The starting design is a 63-residue minibinder set against a PRELI/MSF1 domain-containing protein from Neoptera, the winged insects that can fold their wings.

The target sequence, which may be one domain of the protein: MKYFESTSVFHFSWDQVAQGLWKRYPNPHSKHVLSEDTVSREIRGSKLFTKRLFTKTNGIPKWGERFVDSRTVHIVEESIMDPNEKIIITYTRNISYVRVMSIVEKVIYKVSKENPNWTVAERSAWIDSQVYGFGRAIQAFGLKRFRKNCQQMVEGFNHVLMTMFPLTATSLPPTTSDEATSQLNPANEGKYH

The starting binder: MKFLTEASVKFYQKIFPPDASKSAIKRFIKQLRKILKKGGPNKELRKALKLYIKALEKQLRRQ

The two are predicted to dock like this:
Amino acid sequence: MKYFESTSVFHFSWDQVAQGLWKRYPNPHSKHVLSEDTVSREIRGSKLFTKRLFTKTNGIPKWGERFVDSRTVHIVEESIMDPNEKIIITYTRNISYVRVMSIVEKVIYKVSKENPNWTVAERSAWIDSQVYGFGRAIQAFGLKRFRKNCQQMVEGFNHVLMTMFPLTATSLPPTTSDEATSQLNPANEGKYH
Amino acid sequence: MKFLTEASVKFYQKIFPPDASKSAIKRFIKQLRKILKKGGPNKELRKALKLYIKALEKQLRRQ
Repeated sequence: MKYFESTSVFHFSWDQVAQGLWKRYPNPHSKHVLSEDTVSREIRGSKLFTKRLFTKTNGIPKWGERFVDSRTVHIVEESIMDPNEKIIITYTRNISYVRVMSIVEKVIYKVSKENPNWTVAERSAWIDSQVYGFGRAIQAFGLKRFRKNCQQMVEGFNHVLMTMFPLTATSLPPTTSDEATSQLNPANEGKYH
Repeated sequence: MKFLTEASVKFYQKIFPPDASKSAIKRFIKQLRKILKKGGPNKELRKALKLYIKALEKQLRRQ
């Protein structure tokens, strides 16, 4: 099992991020997302619970095609939103090909302690494989793919947020994105400085 | 200690996903009606719930 974590900062308020979360697809950076369906939404107390089903392309290399019979992967996302505490927690996992590769992702969206007009996304992921003789290769591929998907998600989500909230987007300084990008790539955390 | 508020209901209406299935919308309307029936004296909360239910019913007819 491989563990990965990443922190990203969106230069949009929690309220703006919470609005964009449900409209983030389609976008130019997420062509691998084929479908998105909200299958349930529920209010429990003051909190909002949502379950969504995604279909995505699997992006598997030729050496891995022997382990899958479809180009698509089905994914479930379950989320809890507390608008009073300004916290969103999402749990995402693949529900097809789980024995080949299992990815469980947790994301917490919260107000930035550094700037109350910004939102921090704290991401944790667990990647595992039960394929005999190929487990390490599949985990390495899964980790590489997950890092790319995180970058694509941040770029796609920023694109949507800039479109939805253009006045906030026009006030963004051009150099701030480099710091947010370095936080999304833990292999580069020591690179700058 | 946190209760459902008018502000939260208005915010939840803003963030309703456009891709919700007919069955998901129907179940959510049923739940909102249950909350509305239990609602206390808060006139503004009841108004926000009624407006949200009406918007969801309109969305359901378009699908």

Every structure here is a model, and each verdict on binding comes from calculation rather than experiment.

The binder's first helix lays Phe11, Tyr12 and Ile15 on a largely hydrophobic surface that includes target Trp14, Trp22, Leu48 and Met81. The loop that follows runs beside target Glu36 to Thr38, and the second helix continues along target Val39 to Ile43. Each variant changes the binder and is compared with the reference, the best design up to that point.

Set against the start, the variant with Asp19→Asn and Phe28→Tyr is predicted to bind better. Binder Asp19 had a salt bridge to target Arg52 and hydrogen bonds to Asp37 and Thr38, but sat near the like-charged Glu36. Neutral Asn trades these for a hydrogen bond to the Glu36 backbone. Tyr28 covers target Arg41, Glu42 and Ile43 just as Phe did, and binder Lys14 now reaches target Gln19. Relief of repulsion may help, though neither substitution is isolated. This variant becomes the reference.

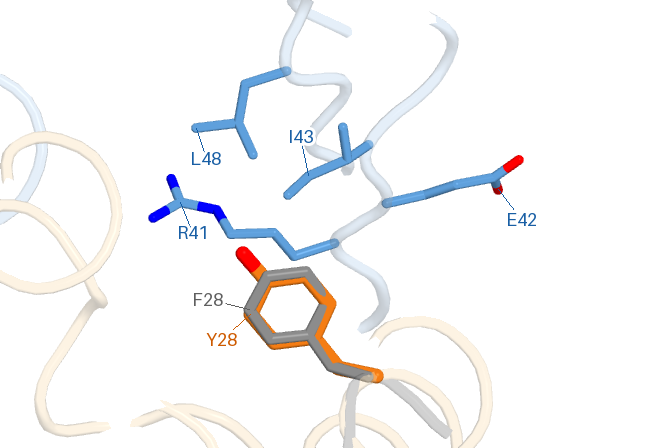
Phe28→Tyr beside target Arg41, Glu42, Ile43 and Leu48, with the old side chain gray, the new one orange and the target's residues blue. Here and below, any dashes link polar atoms that lie close in one sampled model; the text goes by what most predictions agree on, which may be fewer bonds.

The variant combining Phe11→Met, Ser21→Thr and Gln31→Asn is expected to lose much of its affinity. The Phe11 ring touched target Trp14, Asp15, Ala18 and Met81, whereas Met reaches only Asp15. The shorter Asn31 keeps a hydrogen bond to the target Ile43 backbone but no longer lies against Glu42 and Ile43. Thr21 preserves the backbone pairing with target Thr38. Thinner packing is a plausible cause, and the reference stays.

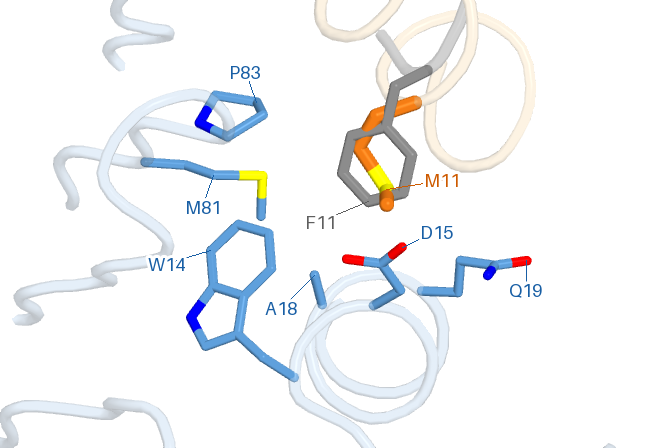
Phe11→Met with target Trp14, Asp15, Ala18 and Met81.

Under Tyr12→Ile and Tyr28→Glu, the modelled interface becomes far weaker, and the binder cannot be placed reliably. Tyr12 lay against target Ile43, Leu48 and Pro83 and hydrogen-bonded to the Ser46 backbone. Ile has neither its reach nor its hydroxyl, while Glu28 would put an acid near target Glu42. Either could be responsible.

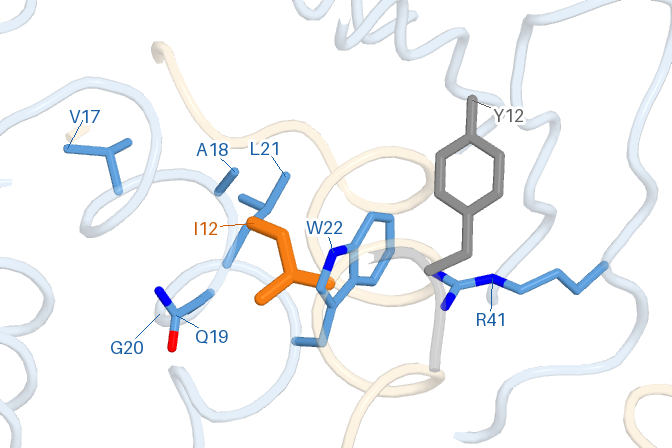
Tyr12→Ile, with the variant laid onto the earlier pose, near target Ala18, Gln19, Trp22 and Arg41.

With Leu4→Met, Pro17→Ile and Arg27→Glu, predicted binding suffers badly, again without a dependable pose. Leu4 touched target Ile43 and Ser46, Pro17 rested on Thr38 and Arg41, and Arg27 hydrogen-bonded to the Val39 backbone. Removing proline may loosen the loop, and Glu cannot donate a hydrogen bond as Arg does, but these effects cannot be separated.

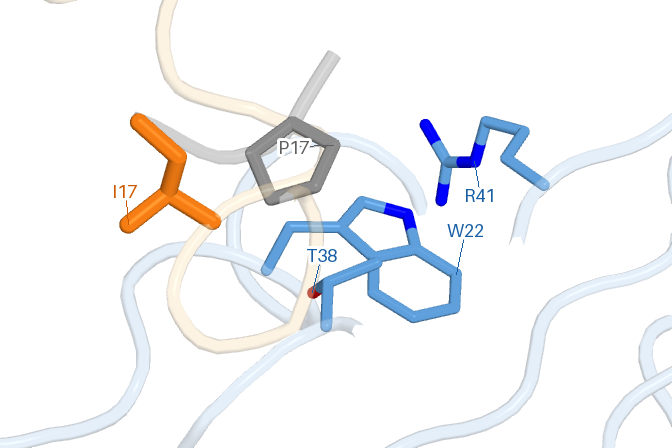
Pro17→Ile, with the variant laid onto the earlier pose, beside target Trp22, Thr38 and Arg41.

Ile15→Leu with Phe16→Glu gives a large predicted loss of affinity and no trustworthy placement. Ile15 fitted among target Gln19, Trp22, Leu48 and Met81, with its backbone hydrogen-bonded to Arg41, and Phe16 leaned on that same arginine. Leu branches differently, and Glu exchanges a ring for a charge. Having an arginine nearby does not guarantee that an acid will suit.

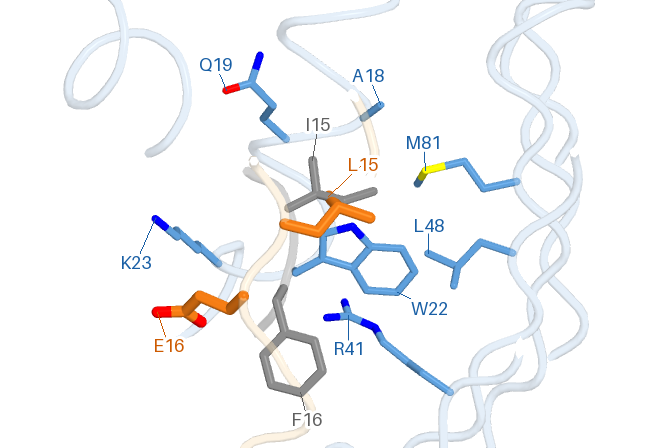
Ile15→Leu and Phe16→Glu among target Gln19, Trp22, Arg41, Leu48 and Met81.

Ser21→Thr alone is computed to be far inferior to the reference, and its pose is uncertain. Ser21 paired with target Thr38 through backbone atoms, which Thr also has, so the contacts do not explain the result.

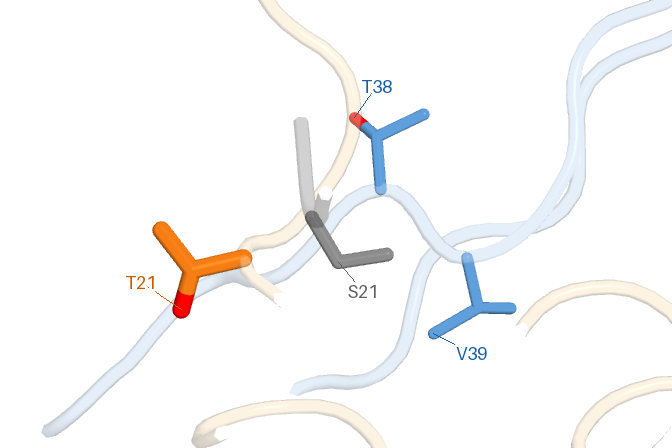
Ser21→Thr beside target Thr38 and Val39.

The variant carrying only Phe11→Met is predicted to lose a great deal of affinity. The pose shifts, and Met finds no lasting partner in place of the ring's contacts around target Trp14 and Met81. Binder Phe16 also leaves target Arg41, and Tyr28 leaves Glu42. In this background, the ring appears to help hold the whole binder in position.

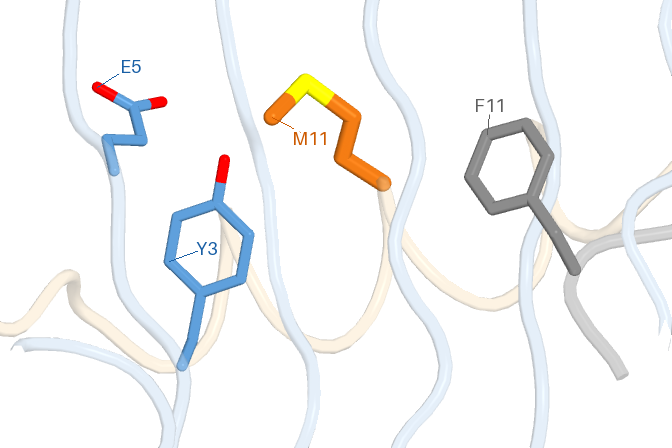
Phe11→Met, with the old binder laid onto the new pose, near target Tyr3 and Glu5.

Under Phe11→Leu and Tyr28→Phe, the computed interface becomes much weaker. The binder sits differently, with Leu11 making no consistent contact and Phe28 meeting target Ser40 and Lys51 instead of Arg41 to Ile43. Since Phe28 occupied the original site in the starting design, the ring lost from position 11 is the likelier cause.

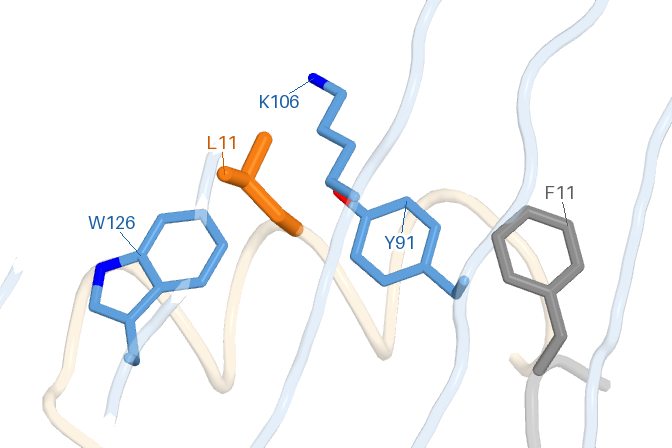
Phe11→Leu, with the old binder laid onto the new pose, near target Tyr91, Lys106 and Trp126.

With Lys2→Glu, Ser8→Asn and Phe11→Met together, predicted binding improves. Lys2 rested against target Asn84, while Glu2 hydrogen-bonds to Ser46, including backbone to backbone, despite lying near the like-charged Asp82. Ser8 only grazed target Pro83 and Asn84, but the longer Asn hydrogen-bonds to Asn84. Met11 retains just the contact with target Trp14. Because Met11 alone fared poorly, the new polar contacts probably compensate for it, although their individual shares are unknown. All three substitutions enter the reference.

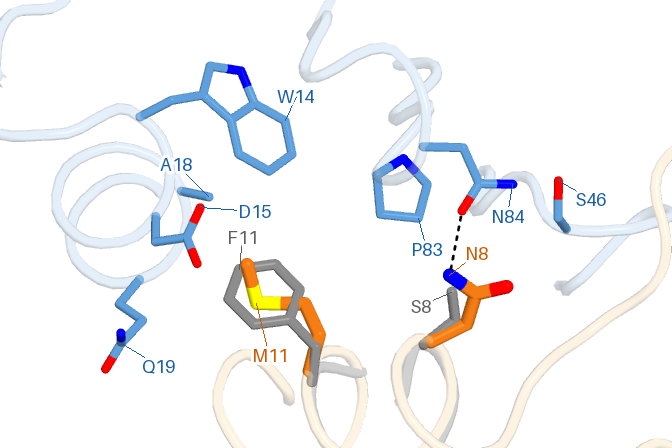
Phe11→Met and Ser8→Asn with target Trp14, Ala18, Ser46, Pro83 and Asn84.

Tyr12→Lys brings a steep drop in predicted affinity, and the model settles on no reliable pose. A flexible, charged chain is probably a poor replacement for a ring lying against target Ile43, Leu48 and Pro83. This time the loss can be assigned to position 12 alone.

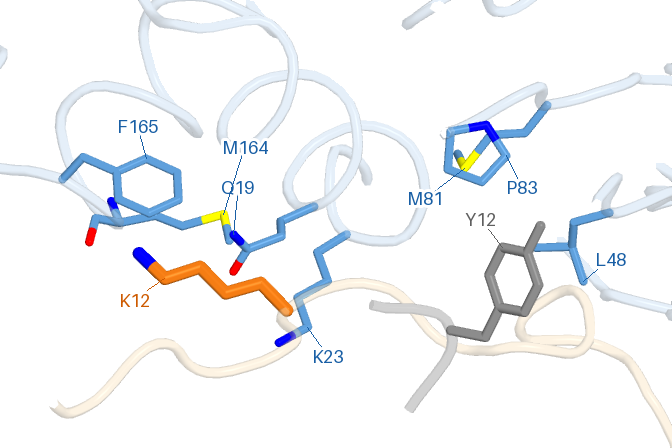
Tyr12→Lys, with the variant laid onto the earlier pose, near target Leu48, Met81 and Pro83.

Ser21→Thr, set against the present reference, is predicted to be superior. Thr keeps the backbone hydrogen bond with target Thr38 and adds contact with Val39, plausibly through its extra methyl group. The same substitution did badly before positions 2, 8 and 11 changed. Perhaps a better-anchored binder can use the methyl, but the local contacts do not settle why the outcomes differ. Thr21 is carried forward.

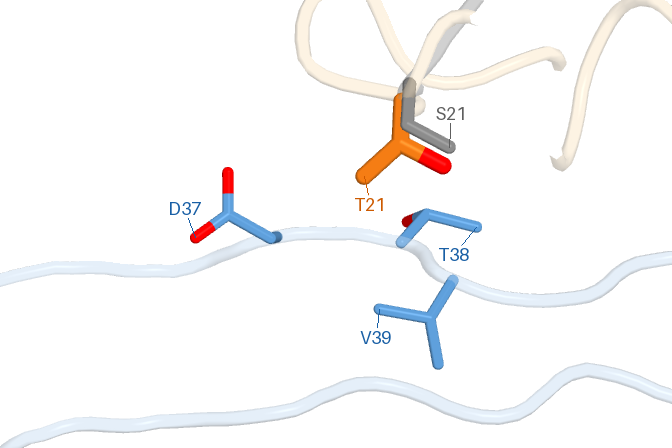
Ser21→Thr beside target Asp37, Thr38 and Val39.

The Ile15→Phe variant is expected to lose affinity heavily. The ring still touches target Gln19, Trp22 and Met81 and picks up Ala18, but the Leu48 contact and the backbone hydrogen bond to Arg41 disappear. As the pose shifts, binder Asn19 lets go of target Glu36. The site seems to select for shape as well as hydrophobicity.

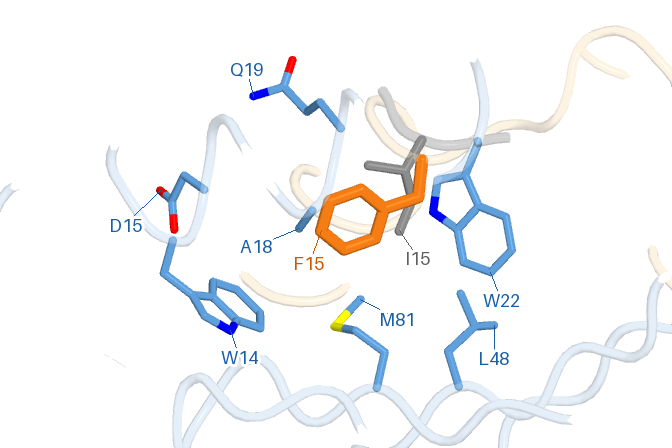
Ile15→Phe among target Ala18, Gln19, Trp22, Leu48 and Met81.

Under Asn8→Val, the predicted interface becomes far weaker, with no convincing placement. Val's side chain cannot make the hydrogen bond to target Asn84, and its branching is less comfortable in a helix. This supports a role for Asn8 in the current reference.

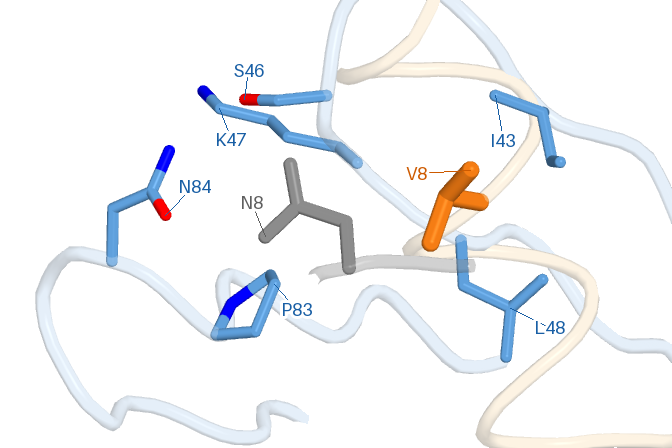
Asn8→Val, with the variant laid onto the earlier pose, near target Ser46, Pro83 and Asn84.

With Tyr28→Arg, modelled binding suffers severely and the pose is left in doubt. Arg might pair with target Glu42, but it would also face Arg41 and remove the flat surface covering Ile43. Together with the earlier Glu28 variant, this suggests that a ring suits the position better than either charge.

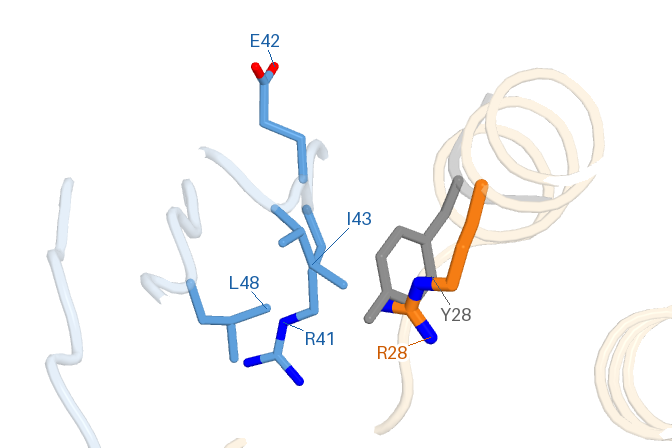
Tyr28→Arg, with the variant laid onto the earlier pose, beside target Arg41, Glu42, Ile43 and Leu48.

Ile15→Met, Asn19→Asp and Arg46→Glu yield a large predicted loss. The pose shifts, and Met15, like Phe15, gains target Ala18 while losing Leu48 and the hydrogen bond to Arg41. Asp19 gives up the bond to the target Glu36 backbone. Binder position 46, in the third helix, has no persistent contact before or after. The echo of Phe15 points toward position 15 without excluding the others.

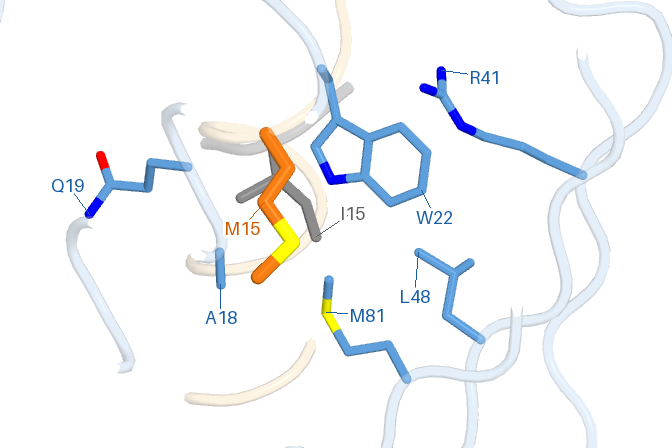
Ile15→Met among target Ala18, Gln19, Trp22, Arg41, Leu48 and Met81.

The variant with Pro17→Gln, Gln31→His and Leu32→Thr is computed to bind far less well than the reference. Gln17 loses proline's contacts with target Thr38 and Arg41, and binder Ala20 and Thr21 also release Thr38. His31 keeps its hydrogen bond to the target Ile43 backbone but lies against Glu42 only, and Thr32 loses Leu's faint touch on Ile43. Some new contacts form along the first helix, yet they apparently cannot offset a loosened loop.

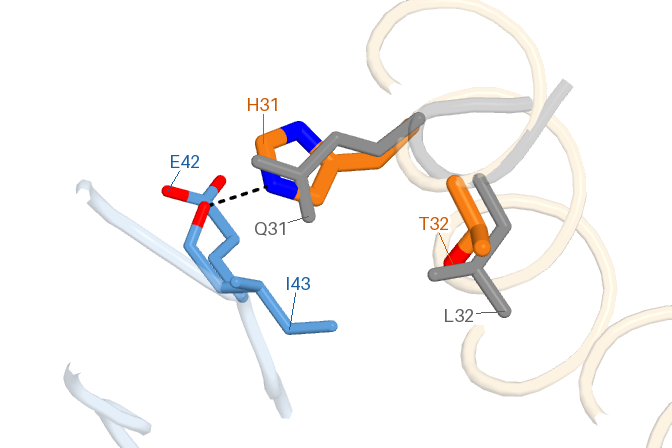
Gln31→His and Leu32→Thr beside target Glu42 and Ile43.

The best design overall carries Lys2→Glu, Ser8→Asn, Phe11→Met, Asp19→Asn, Ser21→Thr and Phe28→Tyr. It is predicted to bind far better than the start, and its interface is modelled with confidence.

Its sequence: MEFLTEANVKMYQKIFPPNATKSAIKRYIKQLRKILKKGGPNKELRKALKLYIKALEKQLRRQ

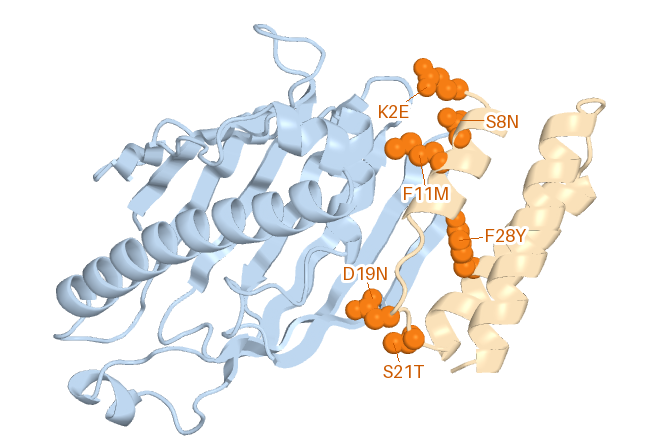
The whole final complex, with the target pale blue, the binder pale orange and the side chains that differ from the start as orange spheres.

For this target, the predictions favor a well-fitted hydrophobic core: binder Tyr12 against target Ile43, Leu48 and Pro83, Ile15 among Trp22, Leu48 and Met81, and an aromatic ring at position 28 across Arg41 to Ile43. Around that core they favor hydrogen bonds, from binder Asn8 to target Asn84 and, on less direct evidence, from Glu2 to Ser46 and Asn19 to the Glu36 backbone. Binder Pro17, Arg27 and Gln31 appear worth keeping along the target's strand, though none was changed alone.

Context matters at binder positions 11 and 21, where Met and Thr are favored only in designs that also have Glu2 and Asn8. The predictions argue against charge at positions 12 and 28, a bulkier or differently shaped residue at 15, and losing the polar side chain at 8.